Minibinder variants against a YbjN domain-containing protein

The target was a YbjN domain-containing protein from a Chloroflexota bacterium.

Target sequence: MFANNSFEKRVKELANRSGLKLAEVSASRAKLLFTIGGHTQPLWILPYGTVWEFSCPSIVAVENTAELPQPLLVSVLQINATNKRGFWCLEKLGGKEVLEYMHNVPESLLTPDEFERICRSTVSEVEAFEQACLSLVRQLA

Starting binder sequence: DPVVDLFAKALEVLKNGKYDPVVIIALLLLLTRMKDEDDPEVKALYEELREIIRKADDPEEMVEELEEAMKRFRKRRR

Backbone model:
């Protein structure tokens, strides 16, 4: 039976060949969980046609974008100009505006090695950012 | 008040760090902690600092206004 090159089948194949475990998978999304530094970072994968979104939300979540100061937003946009593979963005998730790191990749370009690299780099970017923030607060105490 | 003192220290780091987004996020995290305090004067400070940050379109003016708010808070508490 040839009827289905669905996202679910493809993401399971890539994850299996990459040695990555899916925590959740359906026709419309997948979730991986990474344990880094004693806590868990989720990675979401969503298909938008032939382009897949890989995204990791950060701890920065606000009710309204007005709560985020303009200098922060400017700095984030400037960082995006130097990033080579992914970018910071704001997305409304669960009724809140969440700062997240994202890659958007044509699924036809994904090999198991590239799939793993994107998943890990997306999570690592958010983890490094969050650890830098938390370390600063700890150092000030 | 420990969280207010931490916010003041983070504000000094922001001035020296050329508005590093890591420091800005640290300030926002400290504001969240300040919001949870039971002290009504600290809650009033939180609202004042939040409004300054929300309206900011110039980082130098933002820092100056935040420092003035912290100074006014200190004078009220002696």
């Amino acid at each position: 039976m040839f009827a289905n090159n669905s996202f679910e089948k493809r993401v399971k194949e890539l994850a299996n060949r990459s040695g990555l475990k899916l925590a959740e998978v359906s026709a419309s999304r997948a979730k991986l969980l990474f344990t880094i530094g004693g806590h868990t970072q989720p990675l979401w994968i969503l298909p938008y046609g032939t382009v897949w979104e890989f995204s990791c939300p950060s701890i920065v979540a606000v009710e309204n974008t007005a709560e985020l100061p303009q200098p922060l937003l400017v700095s984030v946009l400037q960082i995006n100009a130097t990033n080579k593979r992914g970018f910071w963005c704001l997305e409304k998730l669960g009724g809140k505006e969440v700062l997240e790191y994202m890659h958007n990749v044509p699924e036809s370009l994904l090999t198991p090695d590239e799939f793993e690299r994107i998943c890990r780099s997306t999570v690592s970017e958010v983890e490094a950012f969050e650890q830098a923030c938390l370390s600063l607060v700890r150092q000030l105490a | 008040d420990p969280v207010v003192d931490l916010f003041a220290k983070a504000l000094e780091v922001l001035k020296n760090g050329k508005y590093d987004p890591v420091v800005i996020i640290a300030l926002l995290l400290l504001l969240t902690r300040m919001k949870d305090e039971d002290d009504p004067e600290v809650k009033a400070l939180y609202e004042e600092l939040r409004e300054i940050i929300r309206k900011a379109d110039d980082p130098e003016e933002m820092v100056e206004e935040l420092e003035e708010a912290m100074k006014r808070f200190r004078k009220r508490r002696r």

None of these binders was made or tested, and all structures and binding outcomes are computed predictions.

Variant 1. Assessed L6->M in the binder's first helix; it was predicted to outperform the starting design by a wide margin. L6 had rested against target L140 and A141, and M6 kept both while also reaching V137. Methionine is unbranched and flexible, which probably let it follow this nonpolar stretch of target helix farther than leucine could. The edit was carried forward.

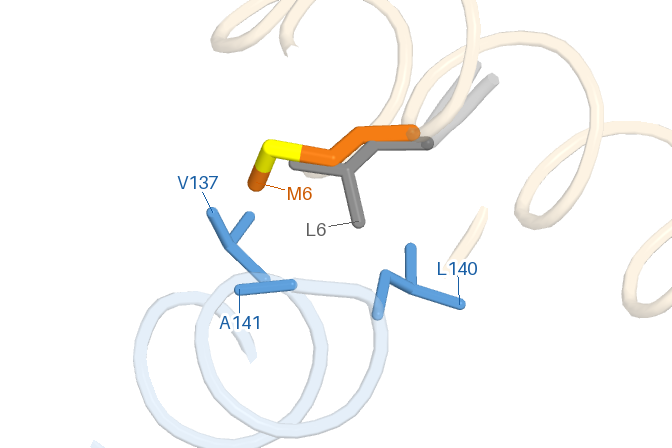
L6->M beside target V137, L140 and A141, with the old side chain in gray, the new one in orange and target residues in blue. Throughout, dashed lines are the polar contacts of just the one model drawn; the text follows the consensus of the predictions, so the two can differ.

Variant 2. Basically, D20->I/I25->V in the second helix pushed predicted binding upward. D20 had made no lasting contact, whereas I20 brushed target P71 and S75. V25 met the same hydrophobic group as I25: target V60, L72, F129 and C133. Removing a charge from the edge of the interface may have helped, as may a smaller residue at its center, but the effects could not be separated. Both edits were kept.

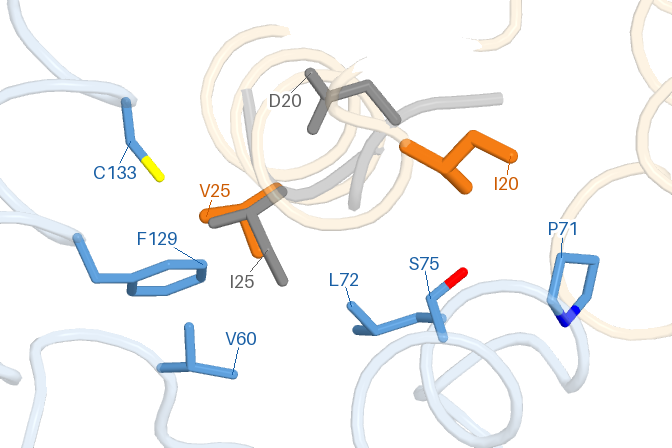
I25->V and D20->I with target V60, P71, L72, S75, F129 and C133.

Variant 3. On this prediction, I20->L/L30->M, both in the second helix, would make binding much weaker. L20 grazed target P71 and S75 just as I20 had. M30 pressed against target V137, which L30 had only skimmed, but binder M6 lost its contact with target L140. The two methionines may have competed for space on the same target helix, although a cost from L20 could not be excluded. Neither edit was kept.

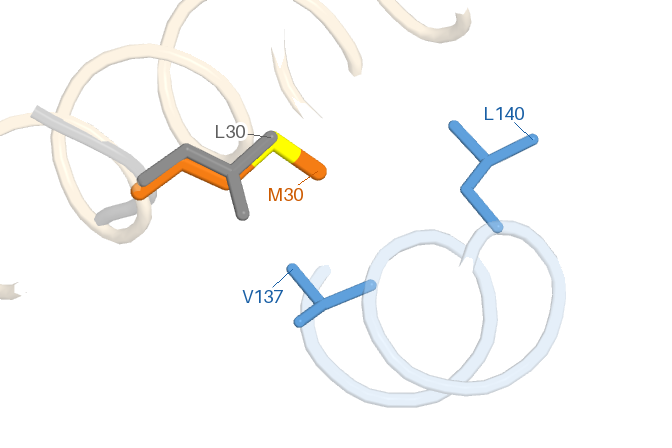
L30->M with target V137 and L140.

Variant 4. Relative to the best design so far, D57->K probably bound better, according to the prediction. In the loop between the binder's third and fourth helices, D57 had lightly touched target Q70, and K57 lightly touched both Q70 and P71. So small a change in contact hardly explained the gain. Reversing the charge may have suited a region that includes the target's acidic E67, though no salt bridge from K57 was seen. The edit was carried forward.

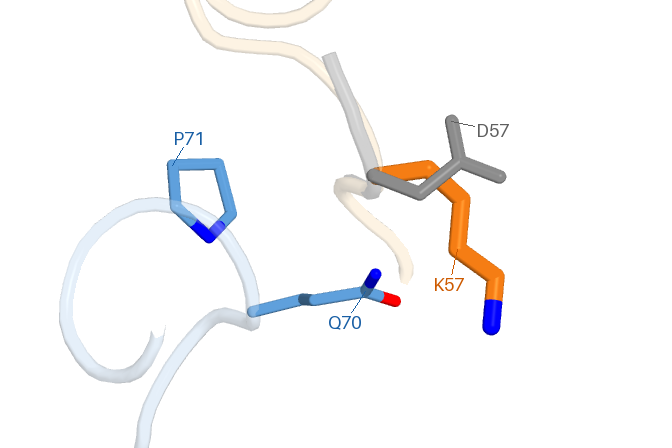
D57->K with target Q70 and P71.

Variant 5. Assessed P21->A near the start of the second helix; the binder underperformed the best design so far in predicted binding. The proline ring had leaned on target S75. Alanine, which has the backbone NH that proline lacks, formed a backbone hydrogen bond to S75 instead, and binder I20 settled against that serine. These contacts brought no net benefit here, perhaps because the ring's surface and rigidity were worth at least as much. P21 was retained.

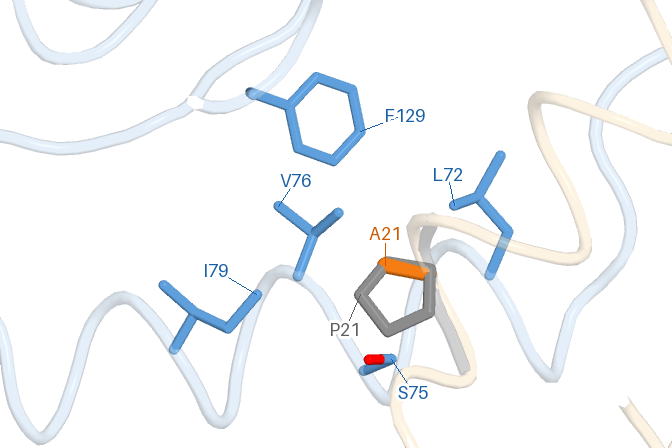
P21->A with target L72, S75, V76, I79 and F129.

Variant 6. Basically, V23->N/V25->L in the second helix pushed predicted binding sharply downward. N23 still lay against target L136, but set a polar amide against a hydrocarbon side chain. L25 kept target V60, F129 and C133 and lost L72.

The surrounding contacts shifted too. Binder V13 gained target L136, P21 gained V76, and Y19 made a backbone hydrogen bond to S75, while M6 lost V137 and I24 lost P69 and P71. This suggested that the binder sat differently on the target, and either edit could have been responsible. Both were dropped.

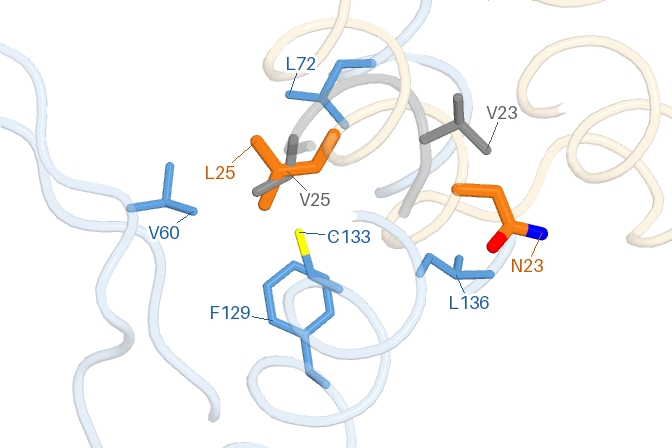
V25->L and V23->N with target V60, L72, F129, C133 and L136.

Variant 7. On this prediction, V13->I/V25->L would make binding far weaker. In the first helix, V13 had glanced off target L136, and I13 added only a faint contact with L140. L25 again failed to reach target L72. Binder I20 gained target S75, but I24 lost P69, L29 lost I59, and R50 lost its salt bridge to E67.

V25->L was common to this variant and the previous one, making it the likelier cause, though it was never tried alone. Valine and isoleucine both branch at the beta carbon and both had reached L72, so leucine's more distant branch may have fitted this site poorly. Neither edit was kept.

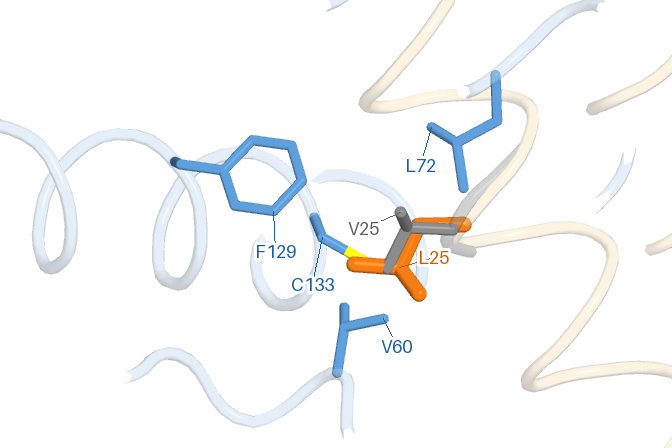
V25->L with target V60, L72, F129 and C133.

Variant 8. Relative to the best design so far, R50->N/P59->V was predicted to bind about the same. R50, in the third helix, had formed a salt bridge with target E67, whereas N50 had no stable partner. In the fourth helix, V59 only skimmed target P71, where P59 had sat firmly. Binder M62 moved onto P71, while I24 lost target P69 and R54 lost both A66 and its own salt bridge to E67.

The salt bridges thus seemed dispensable, as can happen when water competes for charged groups, unless the new M62 contact offset their loss. The best design so far was unchanged.

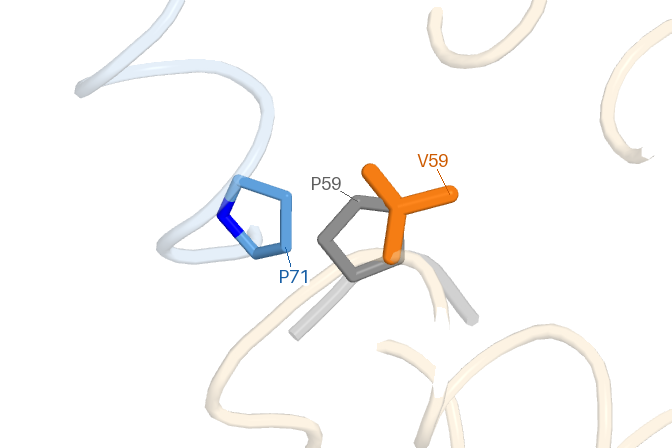
P59->V with target P71.

Variant 9. Assessed K57->Y; the binder was predicted to underperform the best design so far. Tyrosine lay more fully against target Q70 than lysine had, but gave up the light contact with P71 and the positive charge. With lysine now ahead of both aspartate and tyrosine, charge seemed more useful in this loop than close packing. K57 stayed.

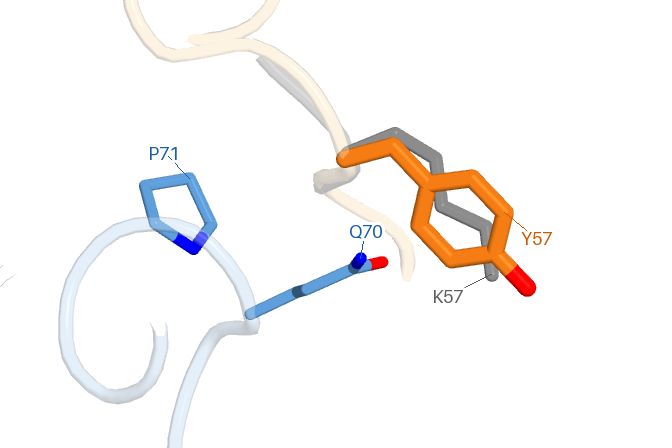
K57->Y with target Q70 and P71.

Variant 10. Basically, V23->I pushed predicted binding steeply downward. Both residues lay against target L136, so the contacts did not explain the loss. Isoleucine is just one carbon larger than valine, and one possibility was that this face of the second helix already sat too close to the target to accommodate it. V23 was retained.

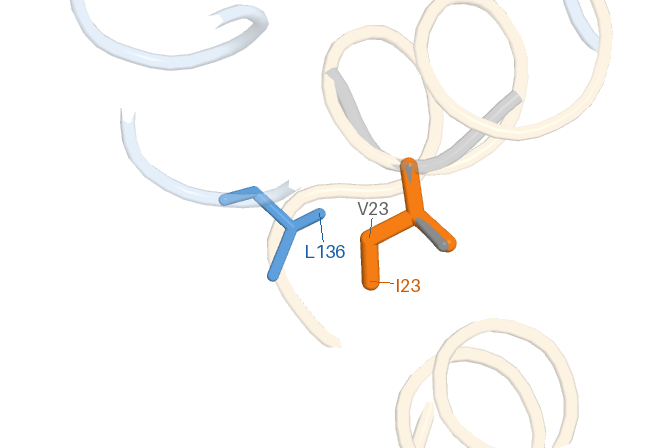
V23->I with target L136.

Variant 11. On this prediction, K9->R/I53->L would make binding stronger. In the first helix, R9 did what K9 had done, lying along target L140 and donating a hydrogen bond to its backbone. In the third helix, L53 took over the contact of I53 with target P69. The unchanged partners left the gain unexplained. Arginine offers more hydrogen-bonding geometries than lysine, and leucine favors a helix more than isoleucine does, so either might have contributed. Both edits were carried forward.

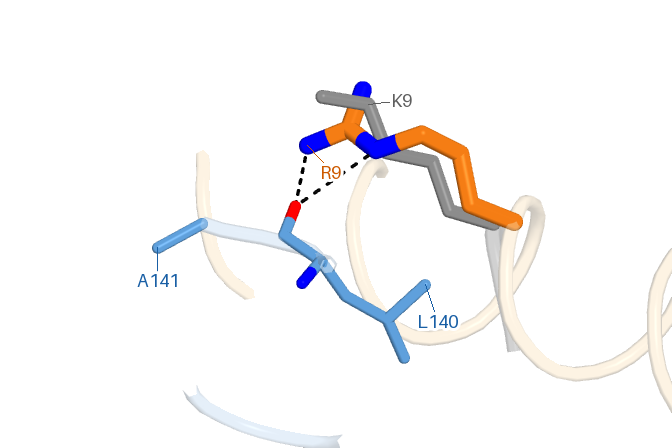
K9->R with target L140 and A141.

Variant 12. Relative to the best design so far, L29->A probably bound worse, going by the prediction. L29, in the second helix, had by this point been resting against target V137, and alanine was too short to hold any target contact. The truncation presumably left some hydrophobic surface uncovered. L29 stayed.

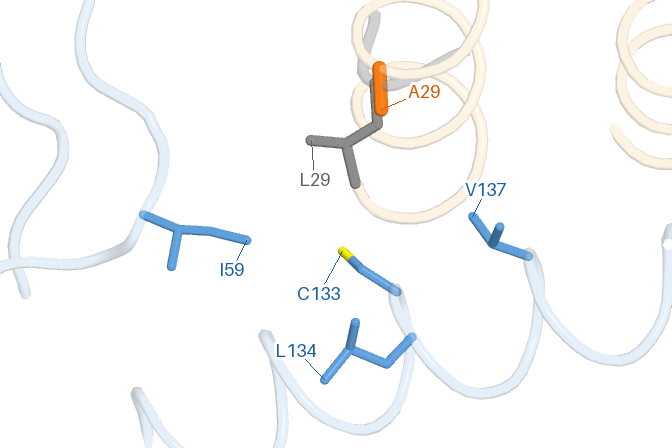
L29->A with target I59, C133, L134 and V137.

Variant 13. Assessed P21->A again, now with R9 and L53 present; in predicted binding, it performed much like the best design so far. As in variant 5, the ring's contact with target S75 gave way to a backbone hydrogen bond. The local contacts did not show why the exchange was costly then and neutral now. Alanine had offered no advantage in either setting, and P21 was retained.

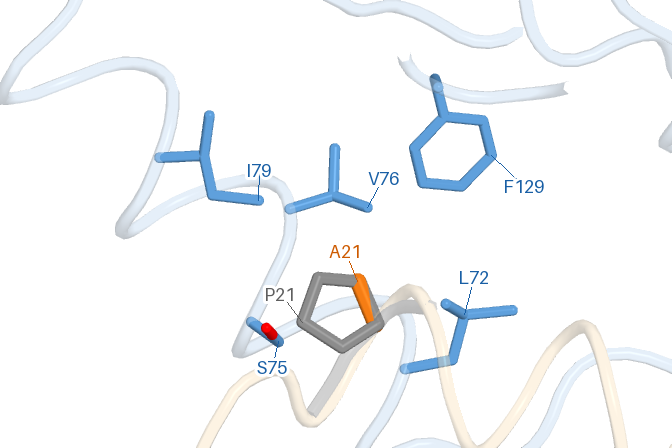
P21->A with target L72, S75, V76, I79 and F129.

Variant 14. Basically, L30->M on its own pushed predicted binding downward. M30 made firm contact with target V137 and L140, both of which L30 had only brushed. As in variant 3, however, binder M6 lost target L140, and this time the loss could be traced to M30 alone. The closer contact at position 30 apparently came at the expense of a more valuable one at position 6. The edit was dropped.

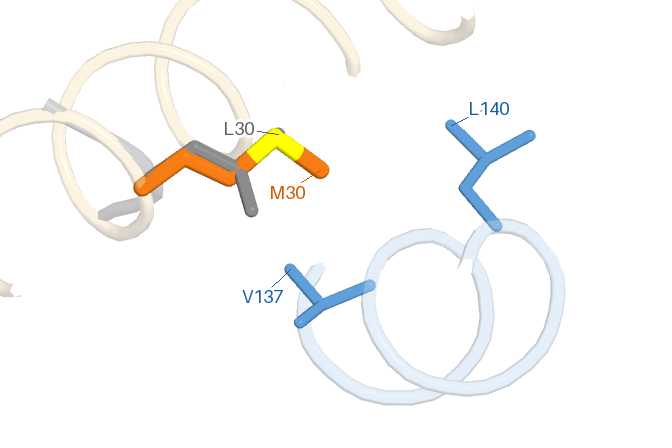
L30->M with target V137 and L140.

Variant 15. On this prediction, M6->F/P59->W would make binding much weaker. F6 kept target L140 and picked up Q139, but lost V137 and A141. W59 met target P71 as proline had, with no new partner to show for its bulk. The rigid phenylalanine ring may have been unable to follow the nonpolar surface that methionine covered, though the tryptophan could also have been costly. Neither edit was kept.

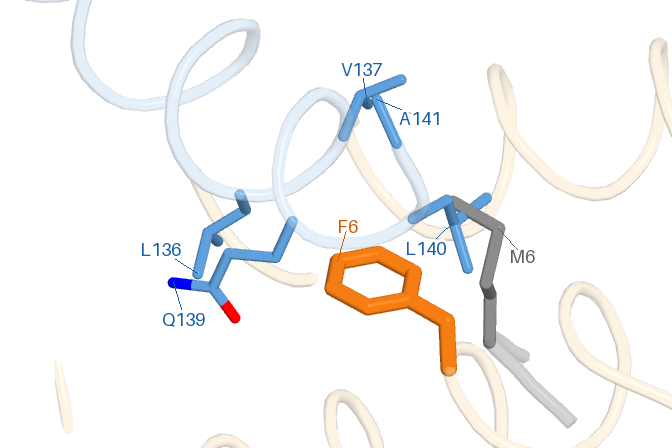
M6->F with target L136, V137, Q139, L140 and A141.

Variant 16. Relative to the best design so far, A26->I was expected to bind worse. In the middle of the second helix, A26 had touched target L136, and isoleucine extended this to C133 and V137. Meanwhile, binder M6 lost target V137, L140 and A141. The larger side chain probably acted as a wedge, holding the first helix away from the target. A26 was retained.

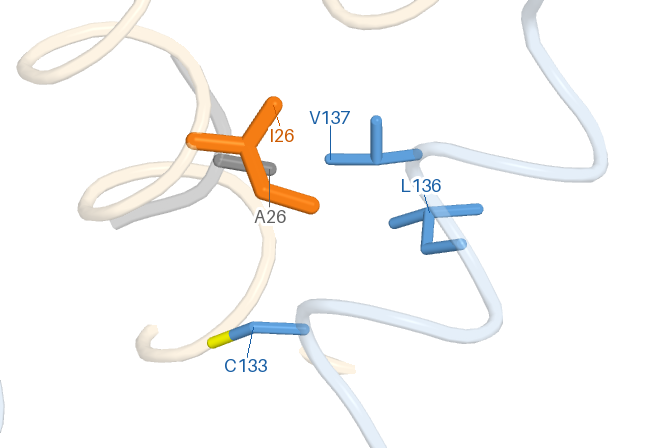
A26->I with target C133, L136 and V137.

The best design overall was variant 11, which carried L6->M/K9->R/D20->I/I25->V/I53->L/D57->K. It was predicted to bind far better than the starting design, and its interface was modelled with confidence.

Final binder sequence: DPVVDMFARALEVLKNGKYIPVVIVALLLLLTRMKDEDDPEVKALYEELREILRKAKDPEEMVEELEEAMKRFRKRRR

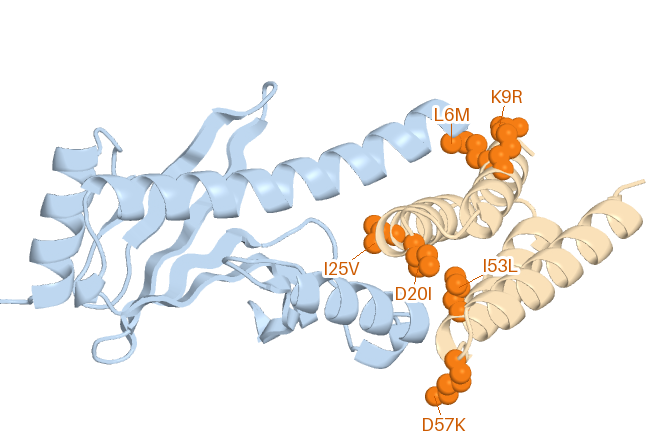
The whole final complex, with the target in pale blue, the binder in pale orange and the side chains that differ from the start as orange spheres.

For this target, the predictions favored a closely fitted hydrophobic face on the binder's second helix. Binder V22 and V25 covered the patch formed by target V60, L72, F129, A132 and C133, while I24 and L28 met the region around P69. Against target L136, the preference was for compact nonpolar residues, valine at binder position 23 and alanine at 26. Position 29 was better served by leucine, long enough to reach target V137, than by alanine.

In the first helix, the predictions favored a flexible methionine at position 6, spanning target V137, L140 and A141, with a long basic residue at 9 bonding to the L140 backbone. Elsewhere they favored lysine at 57 near target Q70 and gave no reason to replace P21. I20, V25, R9 and L53 were supported only as members of paired edits, and the salt bridges to target E67 appeared less important.

The predictions argued chiefly against extra bulk in the second helix. Isoleucine at 23 or 26 and methionine at 30 each lowered predicted binding, and leucine at 25 was a likely liability. Added contacts at 26 and 30 did not pay when they came with lost contacts at M6.